Mutations in a nanobody directed at aminopyrimidine aminohydrolase

The surface of aminopyrimidine aminohydrolase covered by this nanobody was largely helical, bringing the N-terminal region together with two stretches from later in the chain. All structures and binding effects described here came from computational prediction, not from experiment.

Target sequence (possibly one domain of the protein): MSFSADLGAKHKDLFESFWAHPFLRGLHDGTLPRECVIHYVGQDHQYLNAFIRCYGLGVARSPDRRWMAWFNEQIRFLLEDEQHPHHVMCEAVGISYDDVRQEDLVPSAQAYVNHMELCARDSLPVLMAGLLPCPWTYIWACTRAMSEDPPANDNPFHGWWAFYATDEVQNLLAEFQRGVDELAERASPSERDRMARAFERSCHHEVRFWEMAWSLESWTPPRGKTMIGTAH

Starting binder sequence: EVKLVESGGGLVQPGGSLRLSCAASGSLLLLFITGWYRQTPGKQRDLVADILSGGRTNYGDSVKGRFTISRDNTKNTVYLQMNSLKPEDTAVYYCYGQGWFGEEYWGQGTQVTVSS

Computed backbone of the complex, before any changes:
């Protein structure tokens, strides 16, 4: 089993938690509340800006032009193609994507960005391993749904599911996994351990990102709670 | 659980063609990688060709330009078109699948014999 496949197998429970999360179920059933969509799109826009910057650091750490070209193509994809799912979600709830793009990151989204930035400061292998769960969870979930239990054709979120199930994104994921495997083969045992921890942490962050959007997380502590959990 | 069943093997003359088929018992989309390996007695299985769920292909050096792999997700079937067959292509051909989390599936194998 390849290094990346072993990481996926070890954390399959987190992938299943991602799949089962009420936010993603609401996307599948067409029942996702408008305010959850708005919160998600605003946070995801800023999260993807940070993801693009991490790819830029990947260019700077690349050992040759083959890797530089690969990172450049990923940057192009995020800048040009990845806007489509956001437009689909915004149209589904009757808003313009331009109206939601300016939100500051909330605690869970900020934590994920900080994690990616720490991975980028570690090494190229650790950065790649930390970035891998994001496309993997989305592409796996959407390909699974489109093959086994597709959202209804009249579901306003149908286009979101279809985008992450295309041949193009599946090929992108496979290239990403092969890149991680190539780097892991040359990495020290210590670096492979850090790669594995970075991957695991990002899997947790993917699930938390859904929860952030579902619960409408903000910097303000929950109001109305007087129990010990509201101390800050 | 995915089960893989090969068909289309047999005896063919040098220079001839065969088309191998591999039917998956579940959705082929449960398999991120599908392909073909071949084995001669006393040797390890060698990659012949694989195809990703998104359609990108990879070939072993000895078969490039002669063999073509394809997959039809609607029929849950992977194909290997083998042209310009040589005696060296004589082997048991195994259908192979790898799930999204590295799960491995193997078919029973089908014999291909290239001989006059």
């Amino acid at each position: 089993m390849s290094f990346s496949a072993d990481l996926g197998a070890k954390h399959k429970d987190l992938f299943e938690s991602f799949w089962a999360h009420p936010f993603l179920r609401g996307l599948h059933d067409g029942t996702l509340p408008r305010e959850c969509v708005i919160h998600y799109v605003g946070q995801d826009h800023q999260y993807l800006n940070a993801f693009i910057r991490c790819y830029g650091l990947g260019v700077a750490r690349s050992p040759d032009r083959r890797w530089m070209a690969w990172f450049n193509e990923q940057i192009r994809f995020l800048l040009e193609d990845e806007q489509h799912p956001h437009h689909v979600m915004c149209e589904a709830v009757g808003i313009s994507y331009d109206d939601v793009r300016q939100e500051d990151l909330v605690p869970s989204a900020q934590a994920y960005v900080n994690h990616m930035e720490l991975c980028a400061r570690d090494s190229l292998p650790v950065l790649m391993a930390g970035l891998l769960p994001c496309p993997w969870t989305y592409i796996w979930a959407c390909t699974r749904a489109m093959s086994e239990d597709p959202p209804a054709n009249d579901n306003p979120f149908h286009g979101w599911w279809a985008f992450y199930a295309t041949d193009e994104v599946q090929n992108l994921l496979a290239e990403f996994q092969r890149g991680v495997d190539e780097l892991a083969e040359r990495a020290s045992p210590s670096e492979r351990d850090r790669m594995a921890r970075a991957f695991e942490r990002s899997c947790h962050h993917e699930v938390r990102f859904w929860e952030m959007a579902w619960s409408l997380e903000s910097w303000t502590p929950p109001r109305g709670k007087t129990m010990i959990g509201t101390a800050h | 659980e995915v089960k893989l069943v090969e068909s289309g093997g047999g005896l063919v003359q040098p220079g001839g063609s065969l088309r191998l088929s591999c039917a998956a018992s579940g959705s082929l989309l449960l398999l991120f990688i599908t392909g073909w390996y071949r084995q001669t007695p006393g040797k390890q299985r060698d990659l012949v060709a694989d195809i990703l769920s998104g359609g990108r292909t990879n070939y072993g050096d000895s078969v490039k330009g002669r063999f073509t792999i394809s997959r039809d997700n609607t029929k849950n079937t992977v194909y290997l078109q083998m042209n310009s067959l040589k005696p060296e292509d004589t082997a048991v051909y195994y259908c192979y699948g790898q799930g999204w989390f590295g799960e491995e599936y193997w078919g029973q194998g089908t014999q291909v014999t290239v001989s006059s």

Residues are numbered sequentially along each chain, without an antibody numbering scheme. In the starting model, the binder's CDR1 touched target S147, L173, A174 and Q177, and CDR2 lay along the target helix bearing Q170, N171, A174 and E175. In CDR3, W100 and F101 met a mostly hydrophobic patch including target F15, I139 and W140, while E103 formed a salt bridge with target K12. Each trial introduced mutations into the binder and was compared with the parent sequence, the best design up to that point.

Trial 1. Relative to the parent sequence, G102N was predicted to make the nanobody a poorer binder. This CDR3 glycine had only grazed target M1 and A5, and with asparagine no reliable pose was obtained. Glycine takes little room and permits backbone angles that other residues disfavor, and either property may have mattered. The parent was retained.

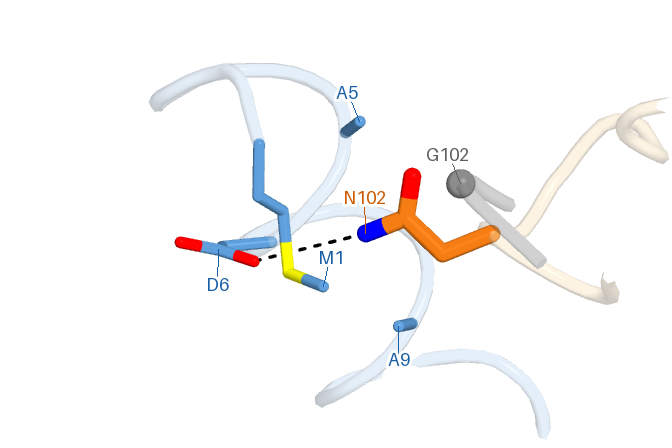
G102N near target M1, A5, D6 and A9, with the old side chain in gray, the new one in orange and target residues in blue. In every panel, a dashed line is a polar contact in that particular model; a bond that most other predictions lack is treated as absent in the text.

Trial 2. For L29H+R56N, the predicted binding outlook was positive. In CDR1, histidine rested against target S147 as leucine had. In CDR2, R56 had packed against target N171 and formed a salt bridge with E175. N56 gave up the salt bridge but stayed against N171, adding backbone and side-chain hydrogen bonds to it, while binder G54 lost its backbone hydrogen bond to target Q170. A short amide that both donates and accepts hydrogen bonds plausibly suited N171, although neither mutation was tested alone. The double mutant became the parent.

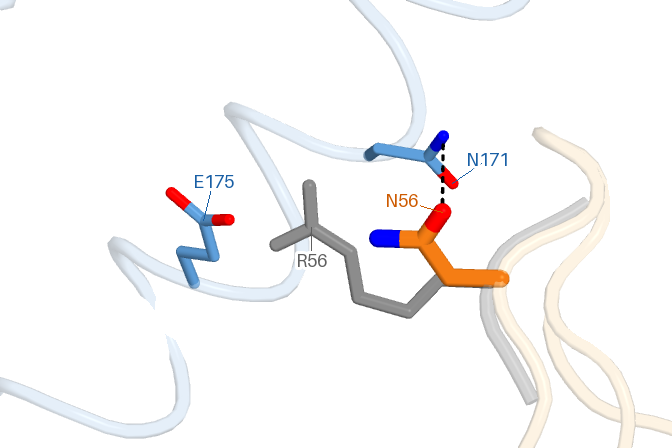
R56N beside target N171 and E175.

Trial 3. Checked in silico, G55S looked like a downgrade. G55 in CDR2 had brushed target N171, whereas serine made no persistent contact. So small a loss explained little, though the loop may have needed glycine's conformational freedom. The mutation was discarded.

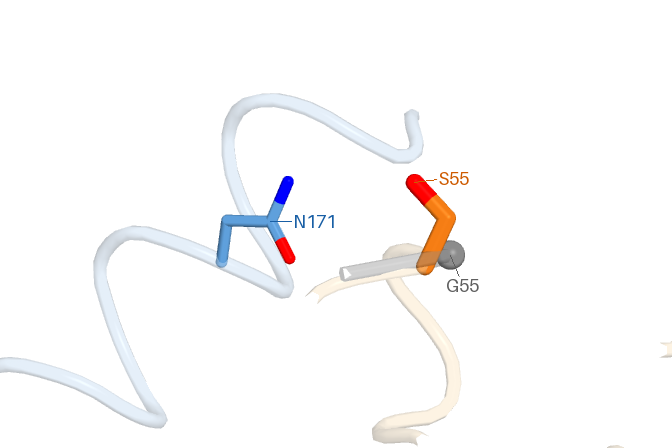
G55S near target N171.

Trial 4. Compared with the parent, F101A was predicted to give a much better binder. The CDR3 phenylalanine had packed against target G8, A9, K12, F15, W136 and W140. Alanine kept only the packing on K12 and F15, but formed a backbone-to-backbone hydrogen bond with A9. Elsewhere, binder F32, L52 and Q98 gained contacts with target Q170, N171 and A5, respectively. Binder H29 left target S147, and the hydrogen bonds from binder S53 to Q170 and from G54 to N171 disappeared. Removing the ring may have let the CDR3 backbone settle against the N-terminal helix, shifting the rest of the interface. F101A was carried forward.

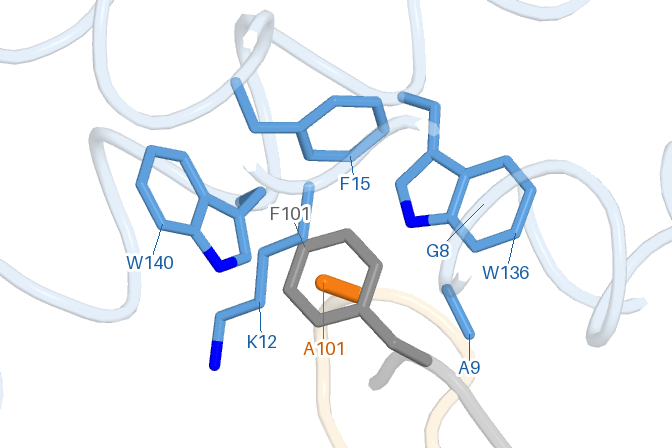
F101A among target G8, A9, K12, F15, W136 and W140.

Trial 5. The computed binding outlook for L52M was strongly negative. L52 in CDR2 had packed against target N171 and A174; methionine kept A174 but exchanged N171 for R178. Binder H29 and F32 gained contacts with target S147 and Q177, and S53 regained its hydrogen bond to Q170, but binder Q98 lost its hydrogen bond to Q177. The longer, more flexible side chain may have seated CDR2 less well against the helix. Leucine was kept.

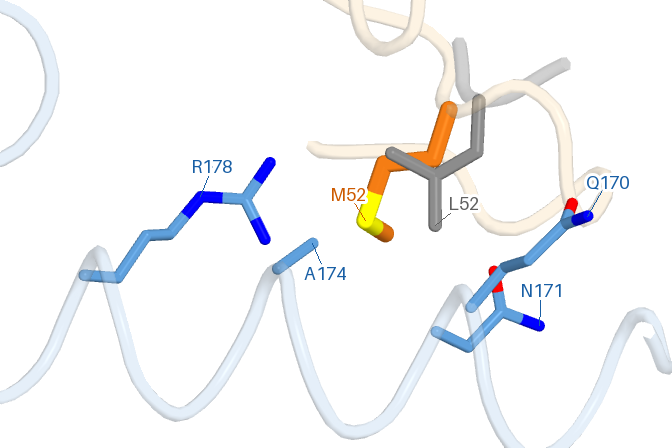
L52M beside target Q170, N171, A174 and R178.

Trial 6. On computational evaluation, Y96T appeared to weaken binding. Neither tyrosine nor threonine at this position, at the base of CDR3, touched the target consistently, so the contacts did not explain the result. The parent stood.

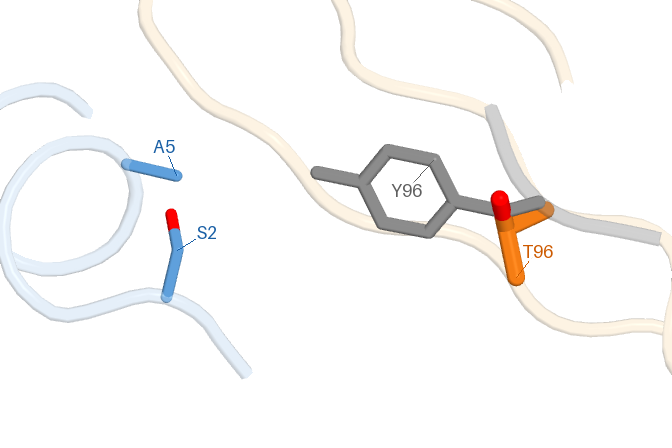
Y96T with target S2 and A5.

Trial 7. Relative to the parent, N58T was predicted to yield a roughly equivalent binder. Both residues at this CDR2 position made only marginal contact with target R178, consistent with a peripheral site that tolerated either small polar side chain. The mutation was not adopted.

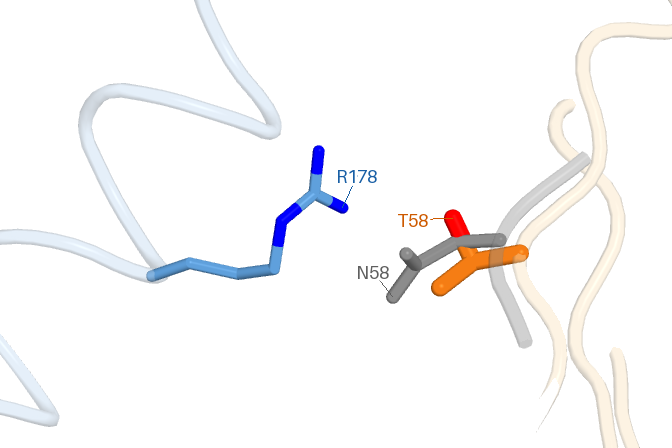
N58T near target R178.

Trial 8. For D50S+G102A, the modelled outlook for binding was sharply negative. D50 in CDR2 had made no stable target contact, and G102 had lightly touched target A5, A9 and W136. The double mutant could not be placed with confidence. The earlier result at position 102 cast suspicion on G102A, but the two effects could not be separated. Both mutations were dropped.

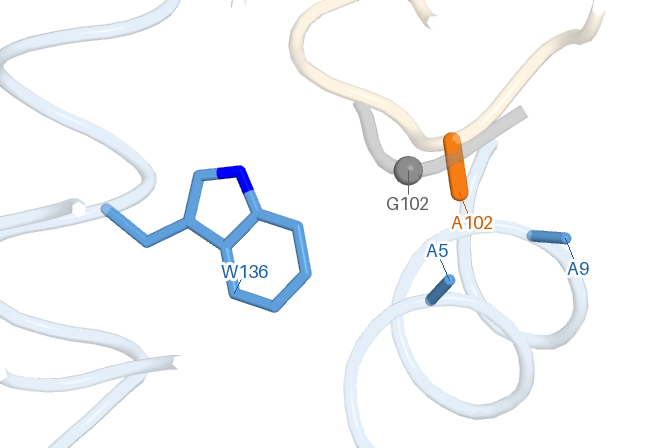
G102A near target A5, A9 and W136.

Trial 9. Assessed in silico, G102S looked like a major downgrade. The glycine's light contacts with target A5, A9 and W136 again gave way to an uncertain pose, this time with no accompanying mutation. Every variant with a side chain here had fared worse, suggesting that CDR3 needed either the space or the backbone geometry that glycine allowed. The parent was unchanged.

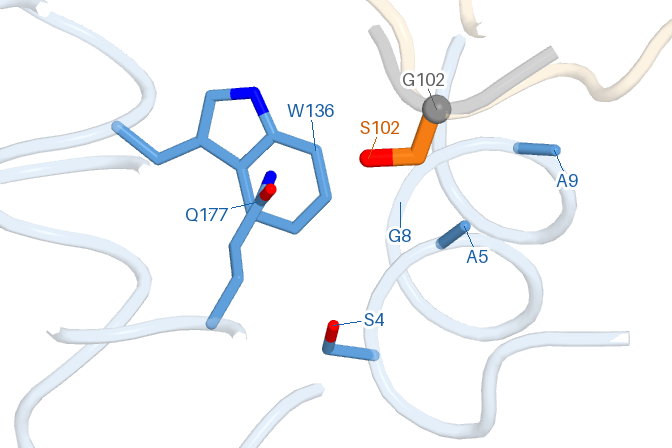
G102S, laid onto the earlier design's pose, with target S4, A5, G8, A9, W136 and Q177.

Trial 10. Against the parent, G54Y was predicted to produce a far poorer binder. The CDR2 glycine had formed a backbone hydrogen bond to target Q170. Tyrosine instead packed against D167 and Q170, and binder S53 gained a hydrogen bond to Q170. The ring probably disturbed the close approach of the loop backbone to this polar part of the helix, at a cost the new contacts did not repay. Glycine was retained.

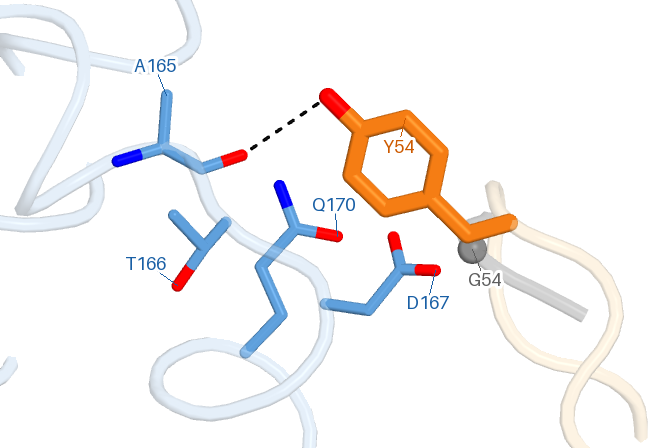
G54Y beside target A165, T166, D167 and Q170.

Trial 11. The predicted binding outlook for Q98E was very unfavorable. Q98 in CDR3 had packed against target A5 and hydrogen-bonded to Q177, whereas the glutamate variant had no dependable pose. Glutamate has nearly the same shape, but is charged and lacks the amide's hydrogen-bond donor, so the site probably called for a neutral polar group. The mutation was rejected.

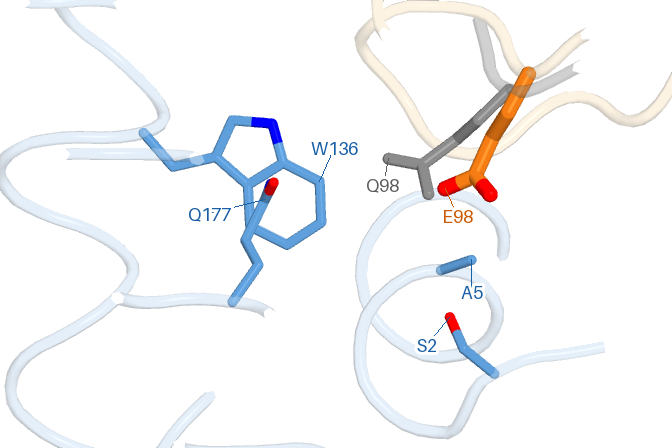
Q98E among target S2, A5, W136 and Q177.

Trial 12. Examined computationally, Y96N appeared to be a large step down. The tyrosine had no lasting target contact, yet with asparagine the complex could not be modelled confidently. Since both smaller replacements did worse, the aromatic ring may have supported the binder's own structure around CDR3. Y96 stayed.

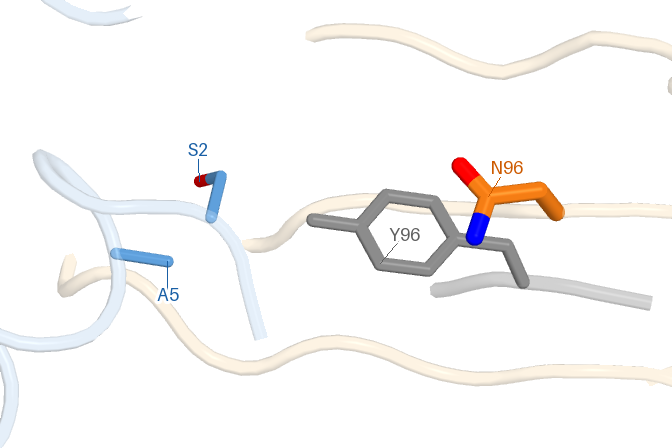
Y96N with target S2 and A5.

Trial 13. Relative to the parent, S53T was expected to give a weaker binder. Serine and threonine alike only skimmed target Q170, leaving the difference unexplained by contacts, though threonine's branched side chain may have constrained CDR2. Serine was kept.

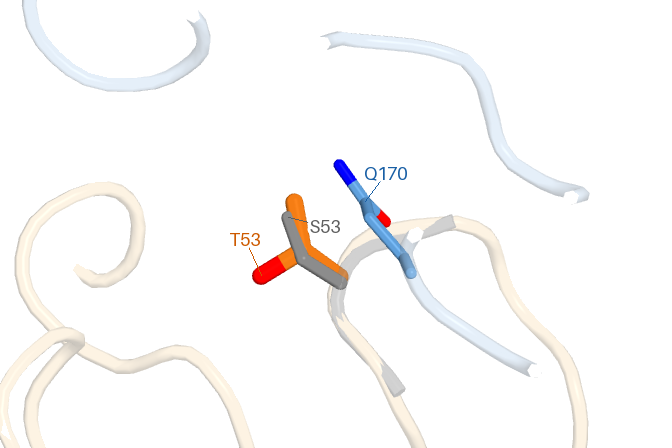
S53T near target Q170.

Trial 14. For L52P, the computed binding outlook was favorable. Proline kept leucine's packing against target A174 and lost that against N171. Along CDR2, S53 gained a hydrogen bond to target Q170, and G54 and G55 gained backbone hydrogen bonds to N171. In contrast to methionine, compact and rigid proline may have held the loop in a shape that presented its backbone to the helix. L52P was carried forward.

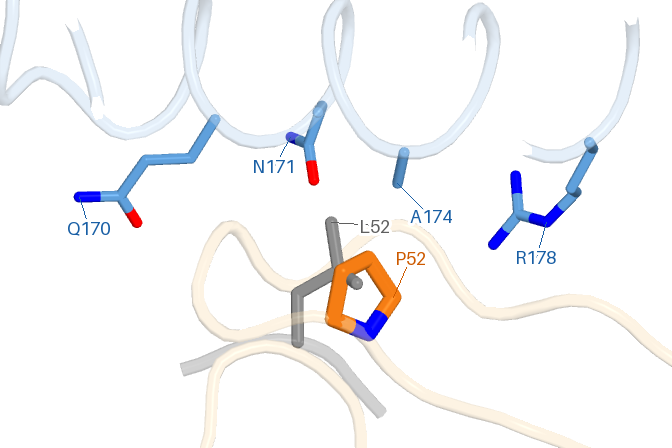
L52P beside target Q170, N171, A174 and R178.

The best design overall combined L29H, L52P, R56N and F101A. It had a confidently modelled interface and was predicted to bind far better than the starting design.

Final binder sequence: EVKLVESGGGLVQPGGSLRLSCAASGSLHLLFITGWYRQTPGKQRDLVADIPSGGNTNYGDSVKGRFTISRDNTKNTVYLQMNSLKPEDTAVYYCYGQGWAGEEYWGQGTQVTVSS

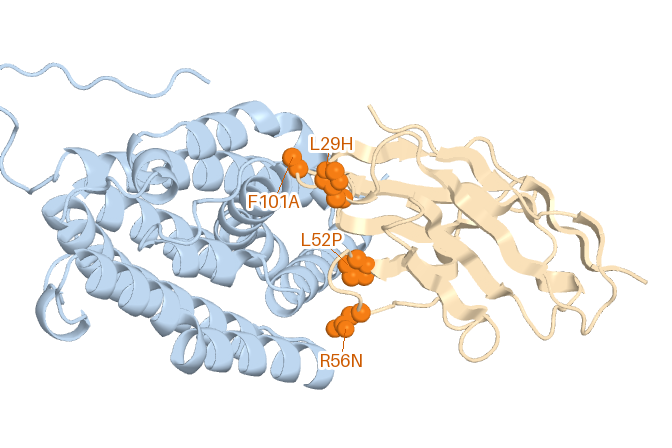
The final complex, with the target in pale blue, the binder in pale orange and side chains that differ from the start as orange spheres.

Against this target, the predictions favored a compact CDR2 hydrogen-bonded to target Q170 and N171: proline at binder position 52 over target A174, serine at 53, glycines at 54 and 55, and asparagine at 56, the last tested only together with L29H. In the final model, binder D50 also formed a salt bridge with target R178, N58 packed against that arginine, and the aromatic F32 lay across target Q170, L173, A174 and Q177.

In CDR3, the predictions favored a neutral amide at 98 for target Q177, a small residue at 101 whose backbone could reach target A9, and glycine at 102. Binder W100, E103 and E104 were never varied but also carried the modelled interface. W100 packed against target T143 and Q170 and made a backbone hydrogen bond to W136, E103 paired with K12, and E104 contacted M1, A5 and the backbone of S2.

The predictions disfavored methionine at 52, threonine at 53, added side chains at 54, 55 or 102, a negative charge at 98, phenylalanine at 101, and small polar replacements for Y96, even though that tyrosine made no consistent contact with the target.